A nanobody against a RelE/ParE family toxin

The surface covered by this nanobody was one face of a helix and the strand segments beside it, on a type II toxin-antitoxin system RelE/ParE family toxin from Pseudomonadota. It offered a hydrophobic patch bordered by acidic side chains. All structures and binding effects described here were computed by a prediction model, and none was measured at the bench.

Target sequence: MPSSIESALFRKLEILDAAQAESDLRIPPGNRFEHLEGNLKGWCSIRVNKQYRLIFQWVDGVALNTYLDPHRY

Starting nanobody: QLQLVESGGGLVQAGGSLRLSCTASGSAYYIGWFRQGPGKEREFVAVINIAKGITYYVDSVKGRFTISRDNAKNTLYLQMNSLKSEDTAVYYCAAVISKLSPEQYWGKGTRVTVSS

Computed backbone of the complex, before any changes:
């Protein structure tokens, strides 16, 4: 396997690209899909690995403004 | 197998622009850019889903870098504007050819140096 972060990233991007509804983002449970709070209210996240997440806005079945963001799980 | 050849790296002053190219020998499902700066871990920069045209960027380059492609030349571009010294790195083209395959293909990299 190449670097674990790159493999994990591509798998999670495929999940975002294939999803049609928020419920799709909760599967698998390891995604730890969340609606964020505070200064990121209106944003969502899914886990990539122990140290990174993708954050995005979910609008009409599409992930918009998606960023790879450091985060401890 | 898929071969990826990067070009366009060089020395550029801060605030300047540079365009990287990646020519692919075949079709990709995802293709994009990673970079490794001096003494740092390799990090994600940008990627495009070829079929859907959806692009993703790391936060630090959004608004400054733009990924695009020329389908006729089977070439991916990274337009880098408003360059900063922290953008100094070897830039690698990387691709995945199937959503079901874990296999990743990598170019040899092209060096970008941003001088202040």
């Amino acid at each position: 396997m190449p670097s674990s972060i790159e493999s994990a990233l591509f798998r999670k991007l495929e999940i975002l690209d294939a999803a049609q509804a928020e419920s799709d983002l909760r599967i698998p449970p390891g995604n730890r899909f969340e609606h964020l709070e505070g200064n990121l209210k209106g944003w969502c996240s899914i886990r990539v690995n122990k140290q990174y997440r993708l954050i995005f806005q979910w609008v009409d079945g599409v992930a918009l403004n998606t960023y790879l963001d450091p985060h401890r799980y | 197998q898929l071969q990826l050849v990067e070009s366009g790296g060089g020395l550029v002053q801060a605030g300047g622009s540079l365009r990287l190219s990646c020519t692919a020998s075949g079709s990709a499902y995802y293709i994009g850019w990673f970079r490794q700066g001096p003494g740092k871990e390799r990090e994600f920069v940008a990627v495009i889903n070829i079929a859907k045209g959806i692009t993703y960027y790391v936060d630090s380059v959004k608004g400054r870098f733009t990924i695009s492609r020329d389908n006729a030349k089977n070439t991916l571009y990274l337009q880098m504007n408003s360059l900063k010294s922290e953008d100094t790195a070897v830039y690698y083209c990387a691709a995945v050819i199937s959503k079901l395959s874990p296999e990743q293909y990598w170019g040899k990299g092209t060096r970008v140096t941003v001088s202040s």

Numbering is sequential along each chain and follows no antibody scheme. At the start, binder Tyr30, Phe34, Val96 and Gln104 surrounded target Phe10, while binder Phe44 lay against target Leu9 and Leu68. Among the target's acids, Glu6 paired with binder Arg42, Glu14 hydrogen-bonded to binder Tyr29, and Asp17 to binder Tyr30, Asn49 and Tyr56. Each variant was made from the best nanobody so far, called the parent.

The first change evaluated was Gln104→Arg, and the result was a tighter predicted binder than the parent. Glutamine had touched target Pro2 and Phe10 and hydrogen-bonded to Ser7, whereas arginine rested against Ser7 and Phe10. A positive charge may have suited this acidic surface, although no new salt bridge appeared. Arg104 was carried forward.

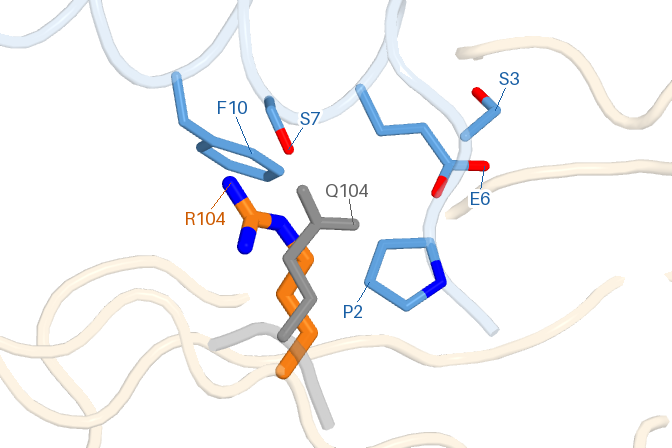
Gln104→Arg near target Pro2, Glu6, Ser7 and Phe10, with the old side chain gray, the new one orange and target residues blue. Only one of the repeated predictions is pictured each time, with dashes for its possible hydrogen bonds; the description keeps to bonds found in a majority of the models.

In the Asn49→Asp + Tyr56→Arg variant, predicted binding was far weaker than in the parent, and the nanobody could not be placed reliably. Both original residues had hydrogen-bonded to target Asp17. An aspartate might repel that acid, and arginine might replace the ring poorly against target Leu13 and Thr66, but the effects could not be separated.

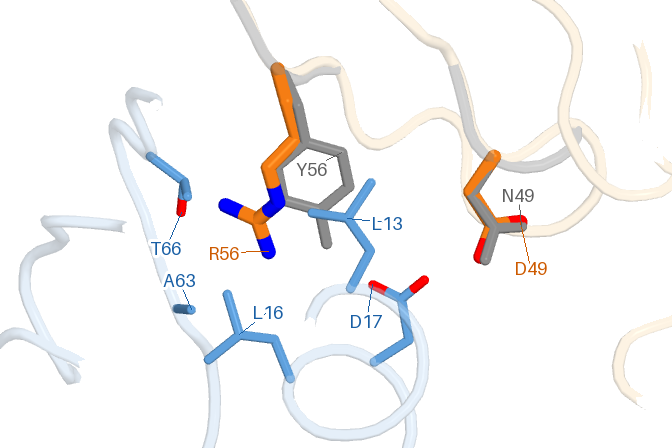
Asn49→Asp + Tyr56→Arg laid onto the parent's pose, near target Leu13, Asp17 and Thr66.

When Tyr29→Phe + Tyr30→Gln was applied, modelled binding weakened sharply, leaving no dependable complex. The pair removed a hydroxyl beside target Glu14 and a ring that had covered target Phe10 and Leu13. Either loss could have contributed.

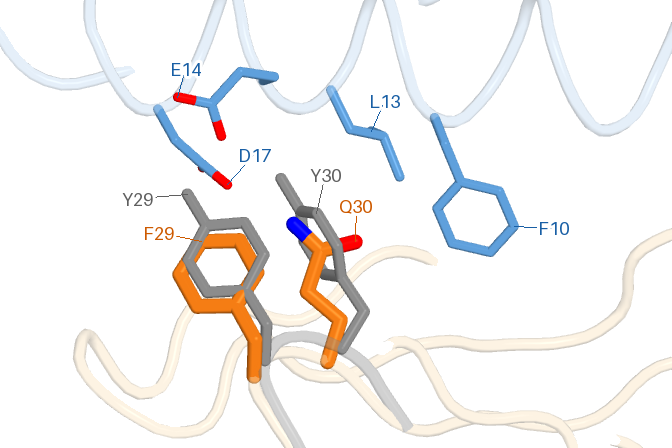
Tyr29→Phe + Tyr30→Gln laid onto the parent's pose, near target Phe10, Leu13, Glu14 and Asp17.

Tyr29→Ile left the predicted hold on the target about as it was. Tyrosine's hydrogen bond and packing with target Glu14 disappeared, and isoleucine found no lasting partner, though binder Val47 now reached target Phe10. That hydrogen bond therefore seemed dispensable. The parent was retained.

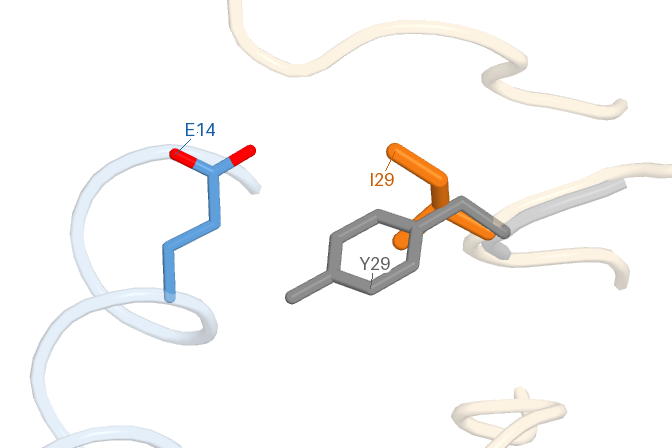
Tyr29→Ile beside target Glu14.

Next came Tyr30→Met + Tyr56→Ile, which gave a looser predicted binder than the parent. Methionine still covered target Phe10 and Leu13, and isoleucine met target Leu13, Leu54 and Thr66. However, both tyrosines' hydrogen bonds were gone, as was the salt bridge from binder Arg42 to target Glu6. New contacts, including a bridge from binder Lys99 to target Asp17, apparently did not compensate.

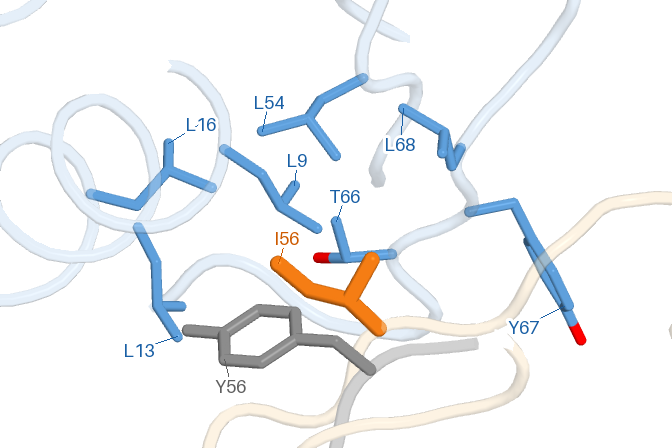
Tyr56→Ile among target Leu13, Leu54 and Thr66.

In the Tyr30→Phe + Tyr56→Arg variant, the computed association was far weaker, with no trustworthy arrangement to inspect. Phenylalanine lacked the hydroxyl with which Tyr30 had engaged target Asp17 and the helix backbone, while arginine put a charge beside hydrophobic target Leu13. Neither change could be blamed alone.

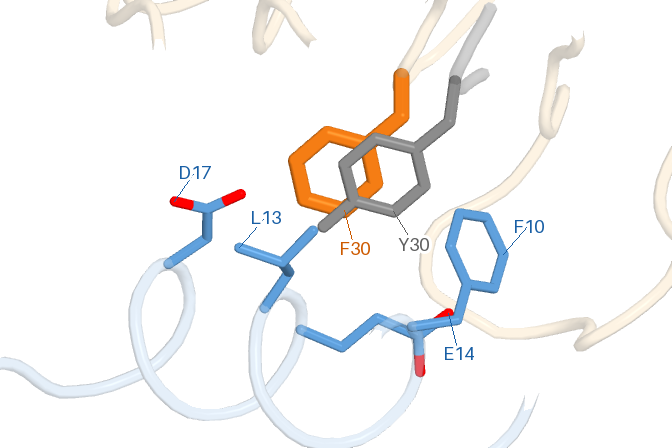
Tyr30→Phe facing target Phe10, Leu13, Glu14 and Asp17.

With Tyr29→Ala applied, binding was predicted to weaken. Alanine did not maintain the contact with target Glu14, and neighbouring binder Tyr30 lost its hydrogen bond to the backbone of target Leu13. Since isoleucine had been tolerated, bulk at position 29 may have helped support the binder's loop.

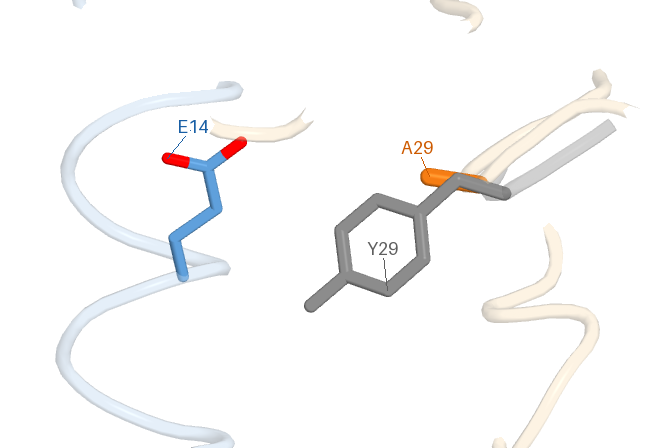
Tyr29→Ala beside target Glu14.

Tyr56→Leu left the modelled grip far looser than the parent's, and the nanobody's placement uncertain. This isolated the importance of a tyrosine that had both lain against target Leu13 and Thr66 and hydrogen-bonded to Asp17, a bond leucine's side chain could not supply. The contacts did not explain why the earlier pair containing Ile56 had suffered less.

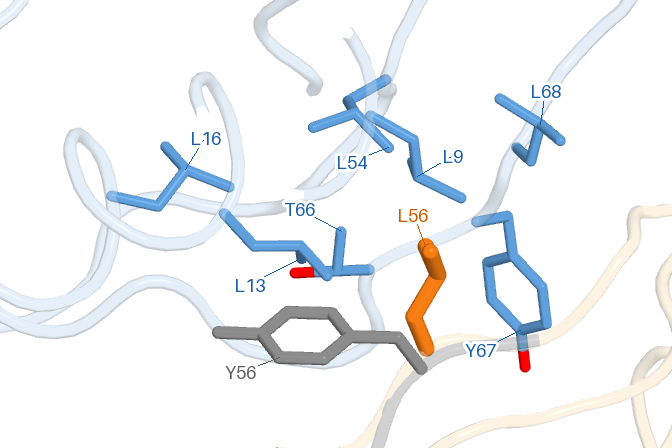
Tyr56→Leu among target Leu9, Leu13, Thr66 and Leu68.

The next change was Tyr29→Asn, and it produced a looser predicted binder. Asparagine only grazed target Glu14, where tyrosine had packed and hydrogen-bonded. Together with the alanine and isoleucine results, this suggested that hydrophobic bulk mattered more here than polarity.

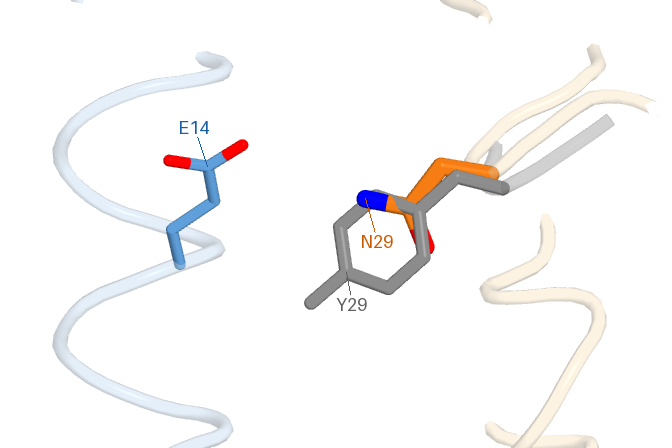
Tyr29→Asn beside target Glu14.

In the Val96→Ile variant, predicted binding was about as strong as in the parent. Both side chains rested on target Phe10, so the extra carbon seemed to fit without adding much. A salt bridge from binder Arg104 to target Glu6 and more packing around target Asp17 brought no clear benefit, and valine stayed.

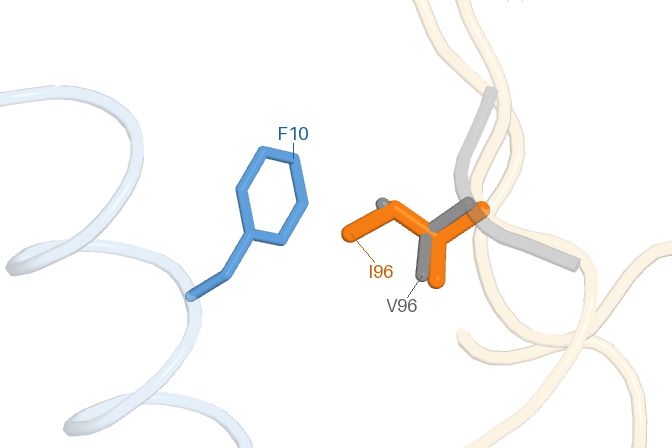
Val96→Ile against target Phe10.

When Thr55→Glu was introduced, binding was expected to persist essentially unchanged. Threonine had merely brushed target Thr66, and glutamate made no consistent contact, as might be expected at the edge of an interface. Binder Arg104 again paired with target Glu6, but the change was not kept.

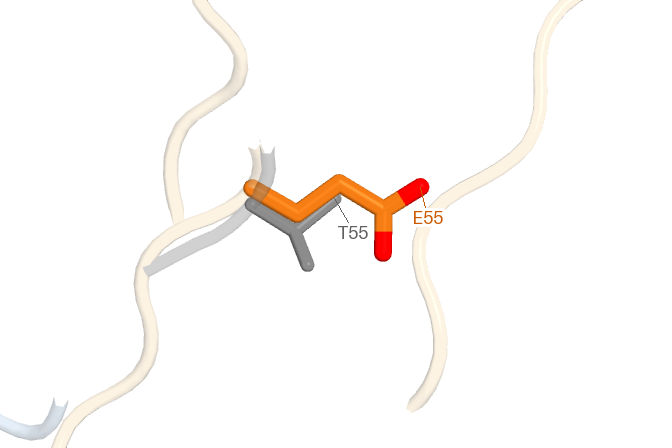
Thr55→Glu, with no target residue close enough to be drawn.

Tyr29→Asp + Tyr56→Phe left the computed hold far looser, without a credible docking geometry. Aspartate would bring a negative charge toward target Glu14, and phenylalanine would give up the hydrogen bond to target Asp17. Both were plausible costs, in unknown proportions.

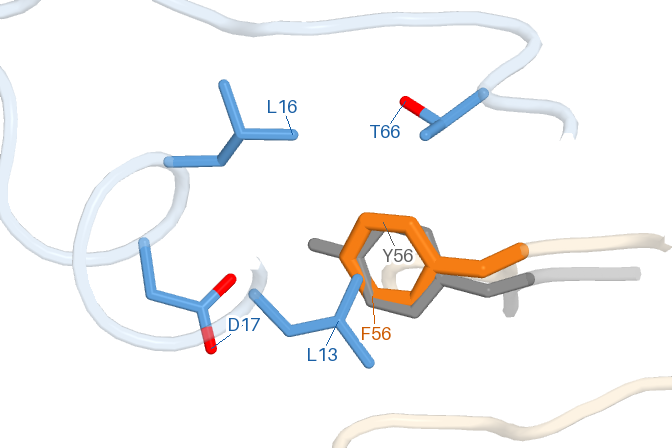
Tyr56→Phe near target Leu13, Leu16, Asp17 and Thr66.

Tyr56→Trp + Arg104→Tyr was then evaluated, and the result was a much looser predicted binder whose position was unresolved. Tryptophan may have been too large for the space by target Leu13 and Thr66, but the simultaneous loss of arginine beside target Ser7 and Phe10 prevented a firm assignment.

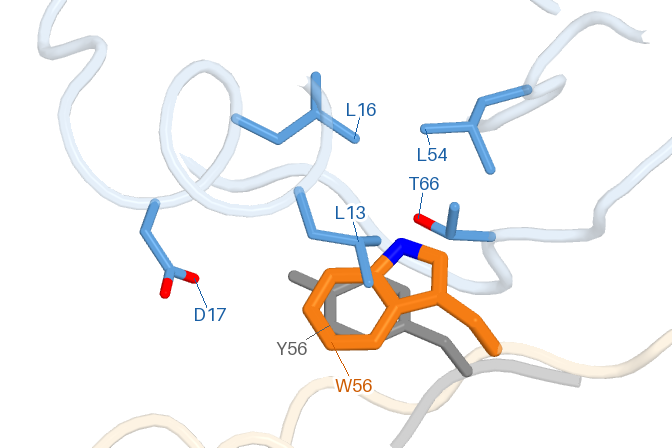
Tyr56→Trp near target Leu13, Asp17, Leu54 and Thr66.

In the Leu100→Gly + Pro102→Asp variant, predicted binding was far stronger than in the parent. Neither original residue had engaged the target consistently. Now the Gly100 backbone hydrogen-bonded to target Glu14, and Asp102 skimmed target Ser7. Binder Lys52 also packed against target Asp17, and binder Arg104 bridged to target Glu6. Adding glycine and removing proline may have let the loop settle against the helix, though neither change was tested alone. Both were carried forward.

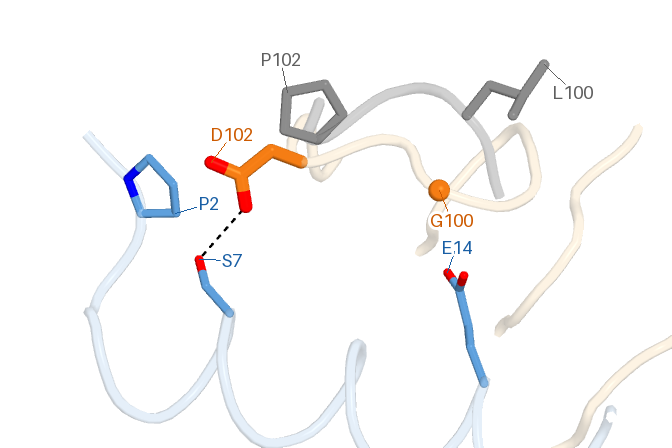
Leu100→Gly + Pro102→Asp near target Pro2, Ser7 and Glu14.

When Tyr30→Ser was applied to this new parent, modelled binding fell steeply and no reliable complex emerged. Tyrosine had stretched across target Phe10, Leu13, Glu14 and Asp17. Serine retained a hydroxyl, but was probably too short to reach the same partners or cover the hydrophobic patch.

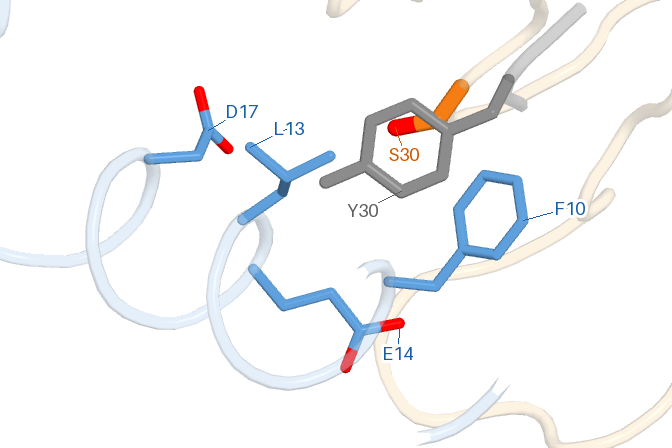
Tyr30→Ser facing target Phe10, Leu13, Glu14 and Asp17.

Tyr30→Leu left the predicted hold tighter than the parent's. Leucine kept only the packing against target Phe10, and the surrounding contacts rearranged. Target Asp17 gained a hydrogen bond from binder Tyr29 and a salt bridge from binder Lys52 while losing its bond to binder Tyr56. Binder Arg104 also lost its polar links to target Glu6 and Ser7. Hydrophobic cover at position 30 apparently sufficed when other residues could attend to Asp17. This variant became the parent.

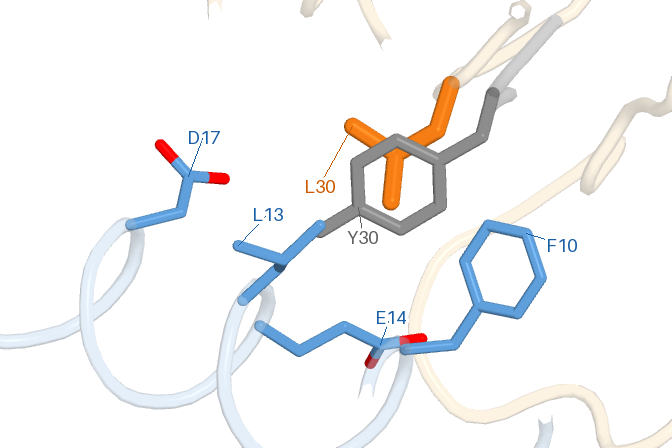
Tyr30→Leu facing target Phe10, Leu13, Glu14 and Asp17.

Gly100→Tyr came next and yielded a far looser predicted binder, with no well-defined placement. Glycine had reached target Glu14 through its backbone. A bulky side chain may have crowded that approach or disfavoured the loop shape it required, consistent with the bond's absence when leucine sat there.

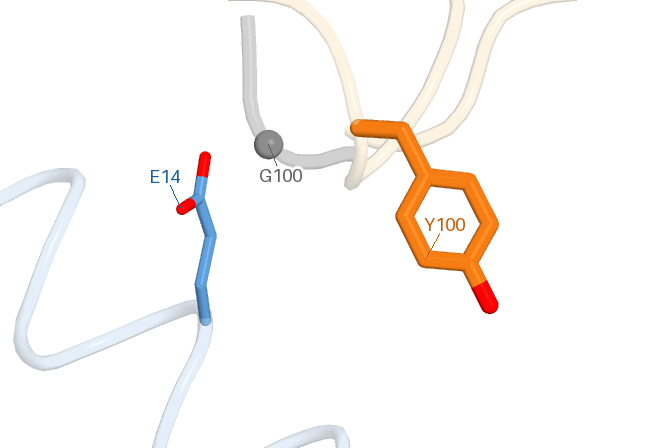
Gly100→Tyr beside target Glu14.

In the Ile54→Ser + Gly100→Tyr variant, computed binding was again far weaker and the geometry uncertain. Binder Ile54 had leaned on target Val62, a hydrophobic contact poorly suited to serine. Because Gly100→Tyr had been so damaging alone, however, this result said little about position 54.

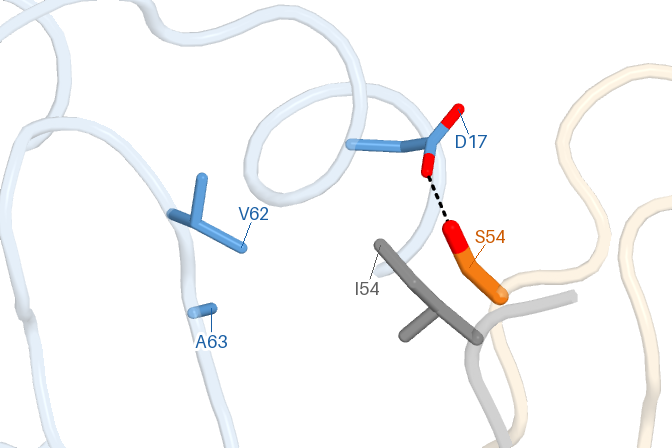
Ile54→Ser near target Asp17, Val62 and Ala63.

The best design overall carried Tyr30→Leu + Leu100→Gly + Pro102→Asp + Gln104→Arg. It had a confidently modelled interface and was predicted to bind far better than the starting nanobody.

Final sequence: QLQLVESGGGLVQAGGSLRLSCTASGSAYLIGWFRQGPGKEREFVAVINIAKGITYYVDSVKGRFTISRDNAKNTLYLQMNSLKSEDTAVYYCAAVISKGSDERYWGKGTRVTVSS

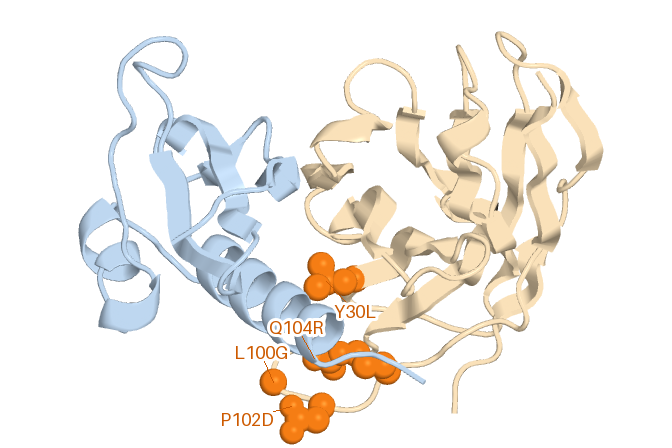
The whole final complex, with the target pale blue, the binder pale orange and side chains that differ from the start shown as orange spheres.

The predictions favoured a hydrophobic centre with polar partners for the surrounding acids. Binder Leu30, Phe34, Val96 and Arg104 enclosed target Phe10, binder Phe44 covered target Leu9 and Leu68, and binder Tyr56 covered target Leu13 and Thr66. Around them, binder Arg42 paired with target Glu6, and binder Tyr29, Asn49 and Lys52 engaged target Asp17. The backbones of binder Tyr57 and Asp59 hydrogen-bonded along the target's Thr66 to Leu68 stretch. Several of these positions were never varied, so their importance was inferred from structure alone.

Among the binder positions that were varied, the predictions favoured a bulky residue at 29, leucine at 30, tyrosine at 56, arginine at 104, and glycine at 100 together with aspartate at 102. They tolerated isoleucine at 96 and glutamate at 55. They argued against small side chains at 29 or 30, a large one at 100, and replacing Tyr56, since every variant lacking it fared worse, although only leucine was tested there alone.